The target is the bacterial RNA-binding protein KhpA.

Target sequence: MSDDVVEGVADELDDDEAPAPTAEDVLAYLVESLVDDPDSVEIDSVEGRRGVSLEVRVAAGDMGRVIGRRGRMANAIRTVVRAAAVKDGVATDVDFVD

Starting antibody Fv, numbered sequentially along each chain: VH: QVQLQESGPGLVKPSETLSLTCTVSGFSVSNDFWHWVRQAPGKGLEWLGVIDFEGEPTYNTPFTSRLTISVDTSKNQFSLKLSSVTAADTAVYYCARMRWTYFAHWGQGTLVTVSS VL: EIVLTQSPDFQSVTPKEKVTITCRASQSVGSNLHWYQQKPDQSPKLLIKHASTLQSGIPSRFSGSGSGTDFTLTINSLEAEDAATYYCQQGDYTLSTFGQGTKLEIK

Predicted starting complex, target first:
Amino acid sequence: MSDDVVEGVADELDDDEAPAPTAEDVLAYLVESLVDDPDSVEIDSVEGRRGVSLEVRVAAGDMGRVIGRRGRMANAIRTVVRAAAVKDGVATDVDFVD
Amino acid sequence: QVQLQESGPGLVKPSETLSLTCTVSGFSVSNDFWHWVRQAPGKGLEWLGVIDFEGEPTYNTPFTSRLTISVDTSKNQFSLKLSSVTAADTAVYYCARMRWTYFAHWGQGTLVTVSS
Amino acid sequence: EIVLTQSPDFQSVTPKEKVTITCRASQSVGSNLHWYQQKPDQSPKLLIKHASTLQSGIPSRFSGSGSGTDFTLTINSLEAEDAATYYCQQGDYTLSTFGQGTKLEIK
């Protein structure tokens, strides 16, 4: 029997030391692509019992673009990030915070 | 930090229009989603509607014919008008700011009494 | 419309005891269920977001659990200042609903 990441132990996937590096990279890419001020985007990883919570902060004036009308953009972001987290081997959740 | 404050008349006569304003401090009103929630005396919380960052409102179904939510970016305010009020509209009215599906910031609330 | 039904409507409790309040949604809401505390003449205060995530500054004696349709708010060791009315809420940017509330009093 083998783990599906056996040969990936030496992989560069953990070079940023984040608990969910693929999910965090995808989240950063998506949010930075949507906002007017990508340099102000901050993402924090918080580990918990049910996995990793990714907390996103954006500049004043950018939250509406990230959420989108009726929350549709934020839902799409959360779906894509959750899919990316499969490569990290953890469950993730995304919250848009102050 | 974000602060919200409701203002407007505390007494409105039946059949007239209830009009309230929420003044937003510490953040631009044009950059977020702004909600109205009310609470009749001794009763629970009732969501009324939202105005989005593009100025488009969405209203709870029972209020669609009577409720108008609008924004005034020059004063950093958003407003509620509820027409044809009755005693059933007596409530504490709150303005609130939603994050991802939860209300993180609330005004202090203002009581509006509908009475002859 | 999603209806949230809380239980119980009222509970008189002794300090230090464990308190459990439930919220049942008429349809699945996933984890998008939030809990608020409201004291007399005050605005609601967020306690738990997304079913189980404790809001910053809220004491660790509060916890939430559940997903889908059945949710629980737990106060593990009740303090006197926890006497309040508690609401669950679900929603999005097109419709939000609240439970009818659960009032806790200290005995």

All structures and binding changes described here are computational predictions rather than measurements.

The first candidate combines heavy-chain Phe33Tyr, Glu54Ser and Trp100Ser and is predicted to bind far worse than the starting design, which serves as the initial reference. In that reference, Phe33 rests on target Ile67, Glu54 pairs with target Arg69, and Trp100 covers target Ala74, Asn75, Arg78 and Phe96. The candidate cannot be placed reliably, plausibly because the serines give up both charge and nonpolar bulk.

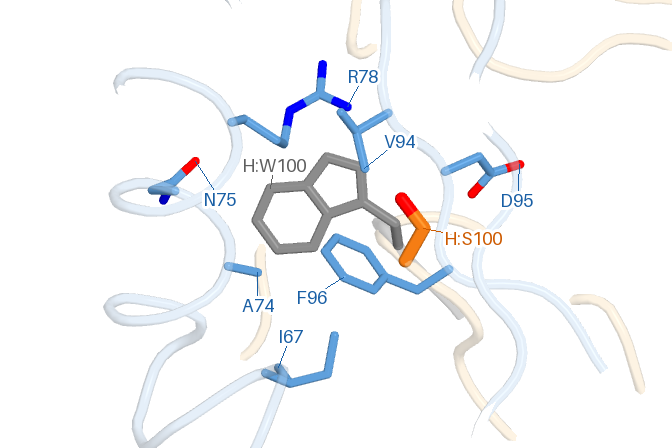
Heavy-chain Trp100Ser is overlaid on the reference pose near target Ala74, Arg78 and Phe96, with the old side chain gray, the new orange and target residues blue. Throughout, dashed lines are the polar contacts of just the one model drawn; a bond that most other predictions lack is treated as absent in the text.

With heavy-chain Glu56Asp alone, the modelled interaction gets weaker. Glu56 in CDR-H2 forms a salt bridge with Arg69 in a target loop. Aspartate keeps the charge with less reach, which may matter in this background, although its position is too uncertain to tell.

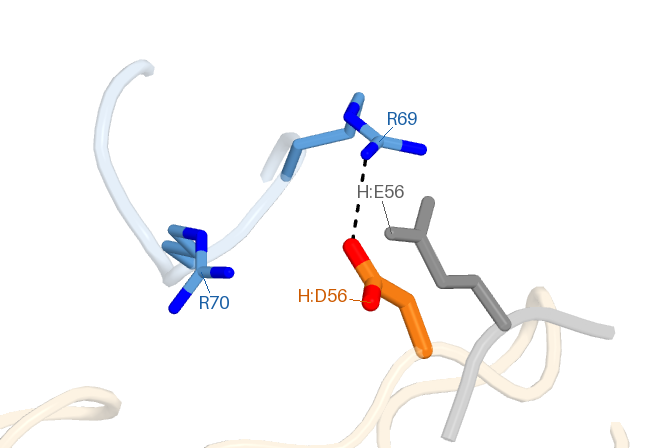
Heavy-chain Glu56Asp is shown beside target Arg69 and Arg70.

Heavy-chain Glu54Asp with light-chain His50Ala and Tyr93Leu scores below the reference. Glu54 originally pairs with target Arg69, His50 lies against target Asp95, and Tyr93 spans target Ile67, Arg70 and Gly71. Each replacement is smaller and may leave gaps, but no dependable structure emerges to check this.

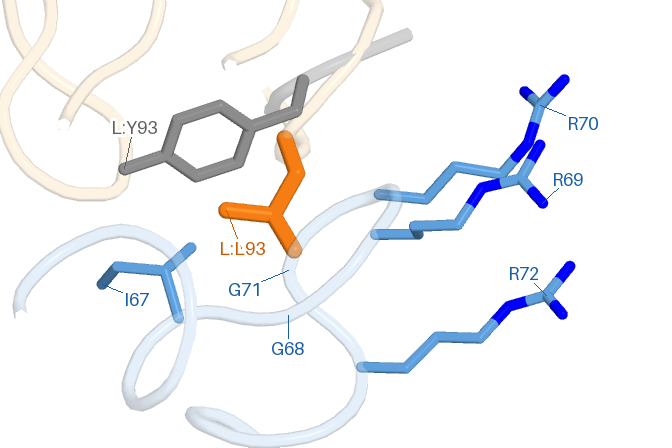
Light-chain Tyr93Leu is overlaid on the reference pose near target Ile67, Arg70 and Gly71.

The next candidate pairs heavy-chain Trp100Met with light-chain Asn32Asp, and the modelled interface improves. Met100 in CDR-H3 keeps the packing against target Ala74, Arg78 and Phe96 while releasing Asn75. In CDR-L1, where Asn32 has no lasting partner, Asp32 forms a salt bridge with target Arg78. That helical arginine thus receives both nonpolar cover and a countercharge, a plausible benefit of the pair. Among other shifts, heavy-chain Thr58 and Arg99 gain hydrogen bonds to target Arg70 and the Phe96 backbone, respectively. This candidate becomes the reference.

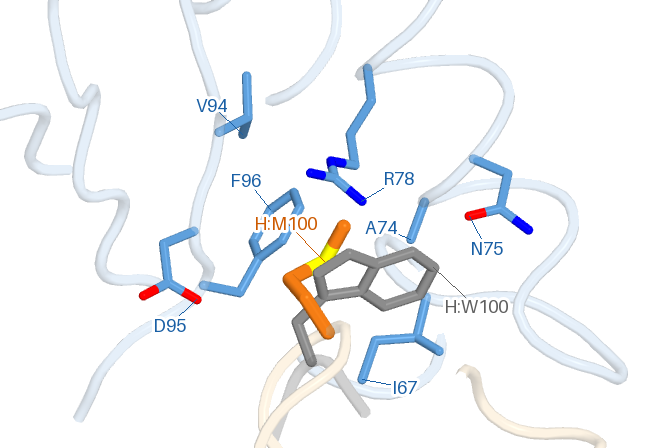
Heavy-chain Trp100Met is shown among target Ala74, Asn75, Arg78 and Phe96.

Combining heavy-chain Phe53Arg and Tyr102Gln is computed to be strongly unfavorable. Phe53 lies over target Gly64 and Gly68, while Tyr102 both rests against and hydrogen-bonds to target Asp95. Glycines expose backbone that a flat ring can cover, and flexible polar replacements may reproduce neither fit, though the new contacts are unresolved.

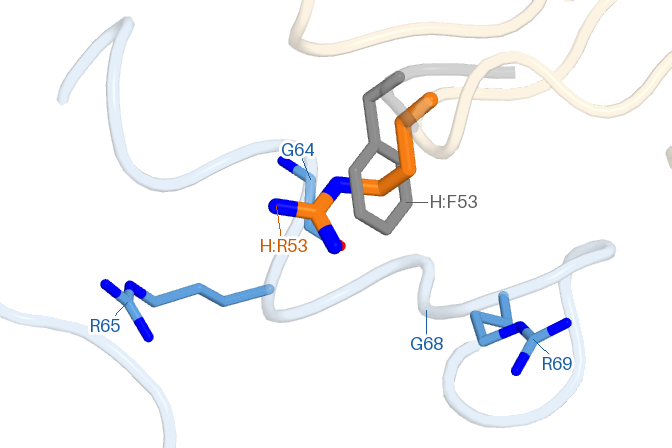
Heavy-chain Phe53Arg appears with target Gly64, Arg65, Gly68 and Arg69.

Heavy-chain Phe33Leu, Arg97His and Tyr102Asn together score far below the reference. The original residues meet target Ile67 and Arg70, Asp98, and Asp95, respectively. Mostly neutral histidine is a poor substitute in the Asp98 salt bridge, and asparagine lacks tyrosine's reach. Without a trustworthy placement, both explanations remain tentative.

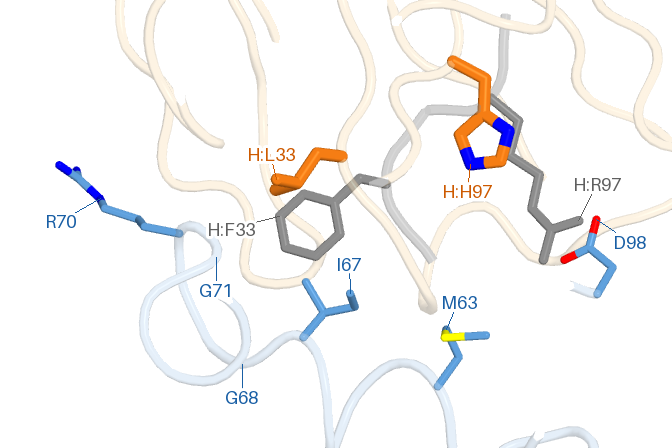
Heavy-chain Phe33Leu and Arg97His are drawn with target Ile67, Arg70 and Asp98.

With heavy-chain Phe33Pro and Phe53Pro plus light-chain Tyr93Asn, the modelled interface deteriorates sharply. These swaps remove the rings covering the target from Gly64 to Gly71, and the prediction settles on no clear binding mode. The prolines may also distort the backbones of CDR-H1 and CDR-H2.

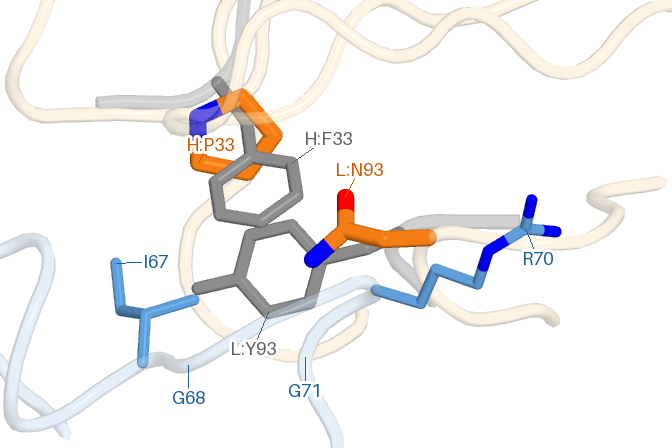
Light-chain Tyr93Asn and heavy-chain Phe33Pro appear near target Ile67, Arg70 and Gly71.

A candidate carrying heavy-chain Phe53Leu and light-chain Tyr93Arg is predicted to bind much worse. It gives up the rings over target Gly64 and Gly68 and over Ile67 and Gly71, and its own orientation is uncertain. An added arginine could also be repelled by target Arg70.

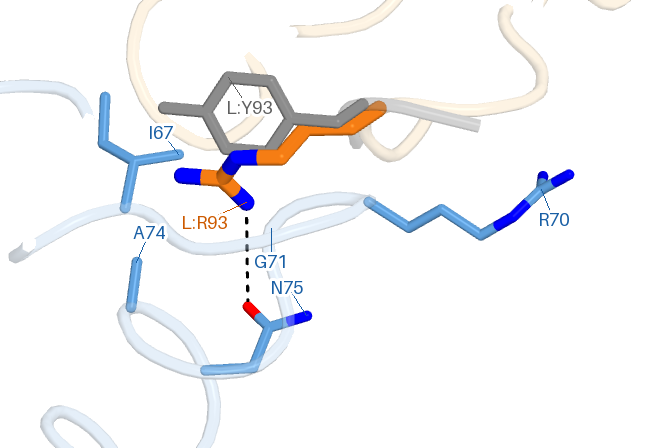
Light-chain Tyr93Arg is shown with target Ile67, Arg70, Gly71 and Ala74.

When heavy-chain Asp32Ser, Glu56Asp and Arg99Met are combined, the modelled interaction gets stronger. Ser32 loses the marginal contact of Asp32 with target Met63 and Ile67. Asp56 forms a salt bridge with target Arg69, which Glu56 by now only grazes. Met99 rests on target Val97, replacing the arginine's contact with target Met63 and its hydrogen bond to the Phe96 backbone. Since Glu56Asp alone is unfavorable in the starting design, either its effect depends on context or its companions outweigh it. All three swaps enter the reference.

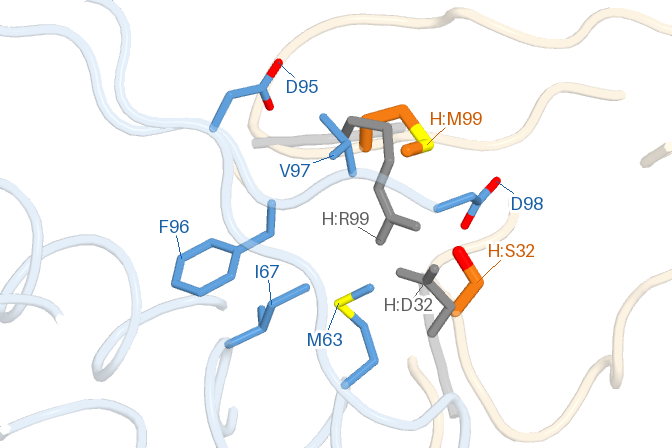
Heavy-chain Arg99Met and Asp32Ser are drawn with target Met63, Ile67, Phe96 and Val97.

The reversal heavy-chain Met99Arg scores far below the new reference. Arginine keeps the contact with target Val97 and adds packing on Phe96 and a salt bridge with Asp98, so its own contacts do not explain the result. Elsewhere, heavy-chain Asn31 and Met100 lose target Ala60 and Ala74, respectively. This isolated swap supports methionine here, perhaps because partly burying a charge costs more than the salt bridge repays.

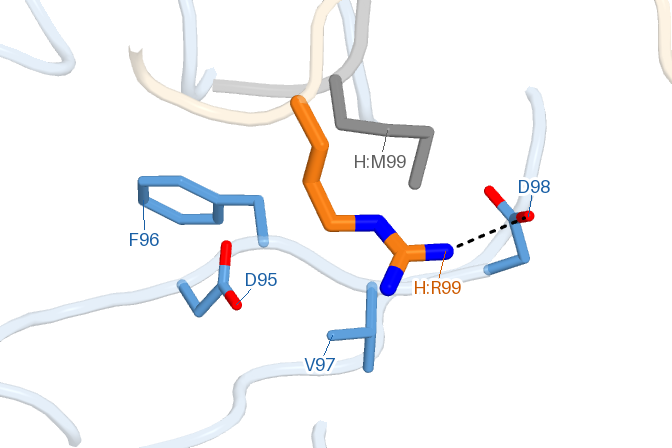
Heavy-chain Met99Arg appears alongside target Phe96, Val97 and Asp98.

Heavy-chain Phe33Ser is computed to be favorable. The CDR-H1 ring rests on target Ile67, whereas serine has no persistent target partner, and nearby heavy-chain Phe27 gains contact with target Ala60. Removing bulk may let the loop settle differently, though the contacts offer only a partial explanation. Ser33 is carried forward in the reference.

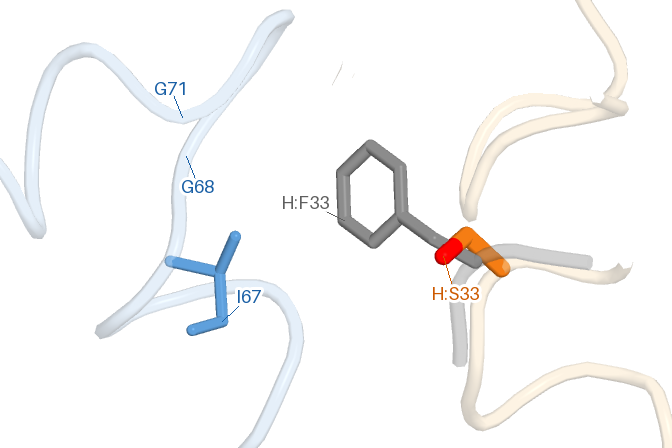
Heavy-chain Phe33Ser is shown near target Ile67, Gly68 and Gly71.

With heavy-chain Asp56Glu and Met100Gln, the modelled interface deteriorates. Glu56 loses the salt bridge to target Arg69. Gln100 stays against target Arg78 and hydrogen-bonds to the Val94 backbone, but leaves Ala74 and Phe96. That patch probably prefers a nonpolar side chain, although either swap could account for the decline.

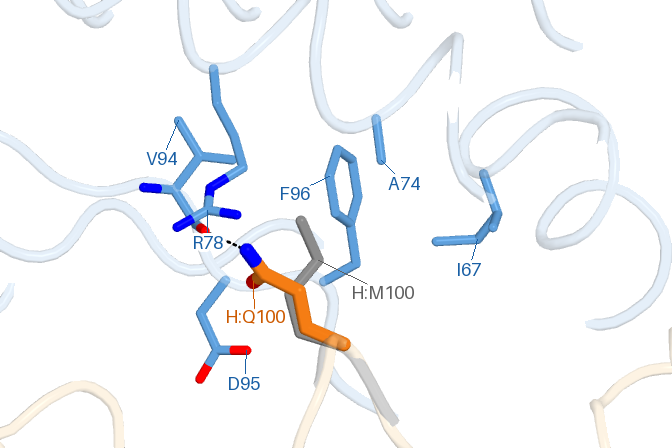
Heavy-chain Met100Gln is drawn among target Ala74, Arg78, Val94 and Phe96.

The candidate with heavy-chain Phe53Met and Asp56Glu plus light-chain Ser52Arg is predicted to bind worse. Met53 retains target Gly64 and Ile67 but loses Met63, and Glu56 trades the bridge to target Arg69 for a glancing contact with Arg70. Arg52 stays against target Arg50 and adds a salt bridge with Asp93, apparently without offsetting those losses.

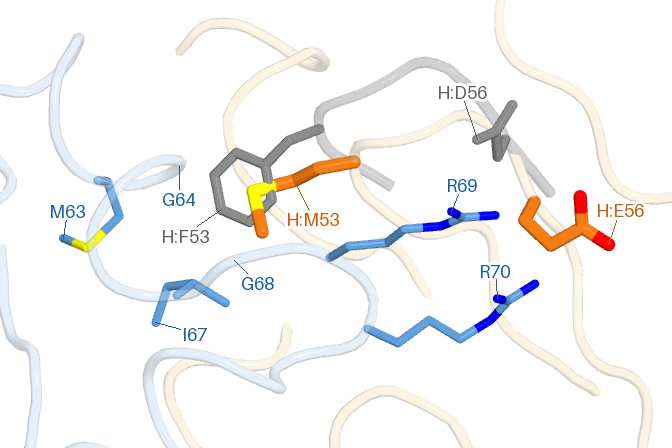
Heavy-chain Phe53Met and Asp56Glu appear with target Met63, Ile67, Arg69 and Arg70.

Heavy-chain Phe53Lys with Arg97Tyr makes the modelled interaction much weaker. The antibody adopts a different pose, in which Lys53 has none of the phenylalanine's contacts with target Met63, Gly64 and Ile67. Tyr97 hydrogen-bonds to target Arg78 and Asp93 in place of the Asp98 salt bridge. The original residues may together help set the orientation.

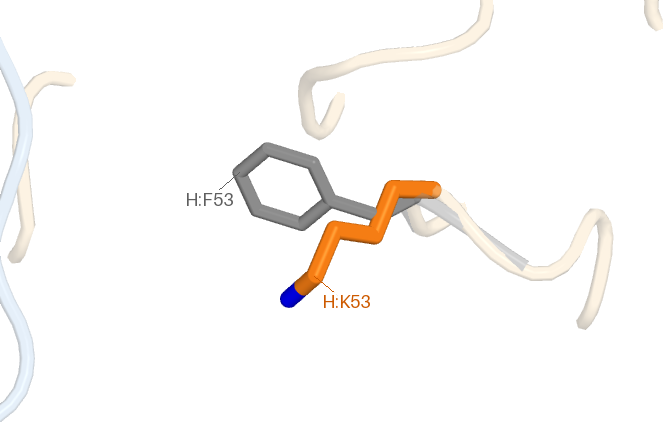
Heavy-chain Phe53Lys is shown with the reference antibody laid onto the candidate's pose.

Pairing heavy-chain Asn31Val with Tyr102Lys is computed to be highly unfavorable. In the reference, Asn31 touches target Ala60 and Tyr102 holds target Asp95. Lysine could in principle pair with that aspartate, yet no reliable arrangement results. Charge may be no substitute for tyrosine's shape, though the valine could also contribute.

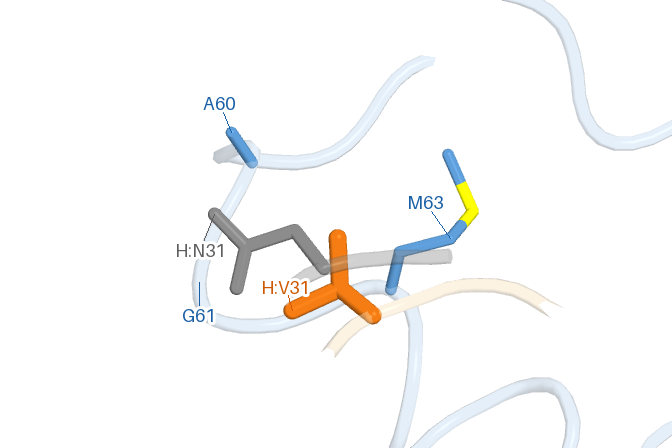
Heavy-chain Asn31Val is drawn beside target Ala60, Gly61 and Met63.

Heavy-chain Arg97Gly with light-chain Ser52Ile scores below the reference. Ile52 touches target Arg50 just as serine does, while Gly97 forfeits the salt bridge with target Asp98. Heavy-chain His105 gains a hydrogen bond to that aspartate, which may replace the charge pairing only in part.

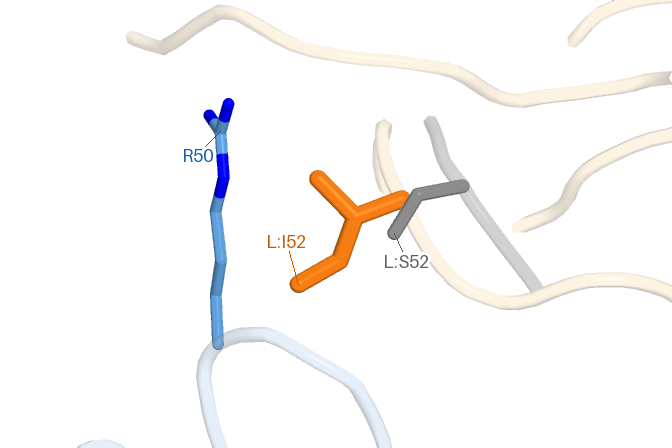
Light-chain Ser52Ile appears next to target Arg50.

Heavy-chain Arg97Lys with light-chain His50Arg and Tyr93His leaves predicted binding essentially unchanged. Lys97 preserves the bridge to target Asp98. Arg50 in the light chain adds salt bridges to target Asp93 and Asp95, which histidine only rests against, and a hydrogen bond to target Ser53. His93 keeps target Ile67 but loses Arg70, Gly71 and Ala74. Gains and losses may cancel, and the reference is retained.

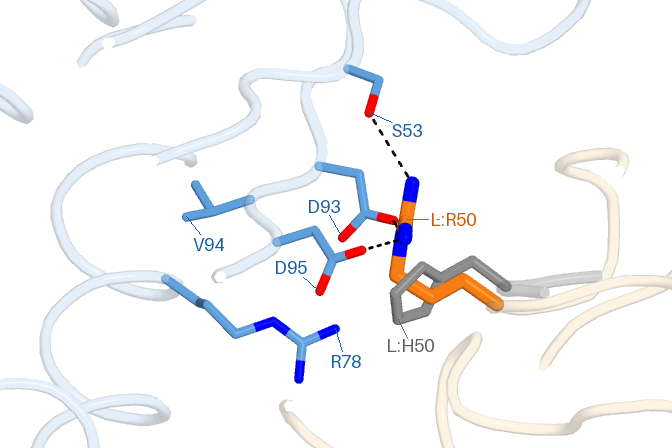
Light-chain His50Arg is shown with target Ser53, Asp93 and Asp95.

With heavy-chain Phe27Trp and Arg97His, the modelled interface deteriorates greatly. Trp27 meets target Met63 and Asp98 instead of Ala60, while heavy-chain Phe53 loses its contact with that methionine. His97 does not maintain the bridge to target Asp98. Both the missing charge and crowding by the larger ring could contribute.

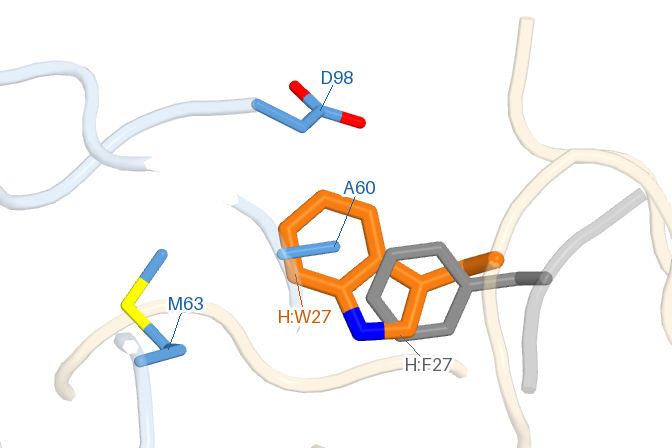
Heavy-chain Phe27Trp is drawn with target Ala60, Met63 and Asp98.

The best design is the reference established by heavy-chain Phe33Ser, which also carries heavy-chain Asp32Ser, Glu56Asp, Arg99Met and Trp100Met and light-chain Asn32Asp. It is predicted to bind far better than the starting design, with moderate confidence in the modelled interface.

Final sequence: VH: QVQLQESGPGLVKPSETLSLTCTVSGFSVSNSSWHWVRQAPGKGLEWLGVIDFEGDPTYNTPFTSRLTISVDTSKNQFSLKLSSVTAADTAVYYCARMMMTYFAHWGQGTLVTVSS VL: EIVLTQSPDFQSVTPKEKVTITCRASQSVGSDLHWYQQKPDQSPKLLIKHASTLQSGIPSRFSGSGSGTDFTLTINSLEAEDAATYYCQQGDYTLSTFGQGTKLEIK

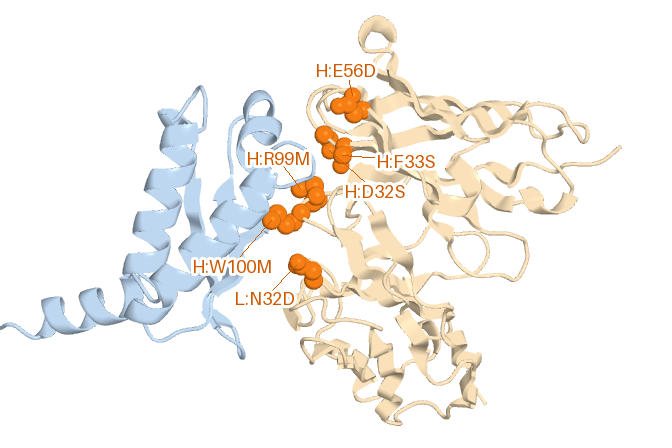
The whole final complex is shown with the target pale blue, the antibody pale orange and side chains that differ from the start as orange spheres.

Against KhpA, the predictions favor nonpolar packing bordered by complementary charges. In CDR-H3, this means methionine at heavy-chain 99 against target Val97, where a single swap shows a clear preference over arginine, and a nonpolar residue such as methionine at heavy-chain 100 against target Ala74, Arg78 and Phe96. They also favor keeping aromatic rings at heavy-chain 53 over target Met63, Gly64 and Ile67, at heavy-chain 102 on target Asp95, and at light-chain 93 across target Ile67, Arg70, Gly71 and Ala74, although this evidence comes from combined swaps. At heavy-chain 33, by contrast, a small serine scores above phenylalanine.

Around this packing, the favored arrangement places aspartates at heavy-chain 56 and light-chain 32, facing target Arg69 and Arg78, with the former supported only in the later backgrounds. Target Asp98 is met by arginine, or possibly lysine, at heavy-chain 97, and target Asp95 by light-chain Lys49. The predictions argue against removing the positive charge at heavy-chain 97, placing polar side chains at heavy-chain 53 or 100, and stripping several aromatic contacts at once. An extra salt bridge does not by itself ensure stronger predicted binding.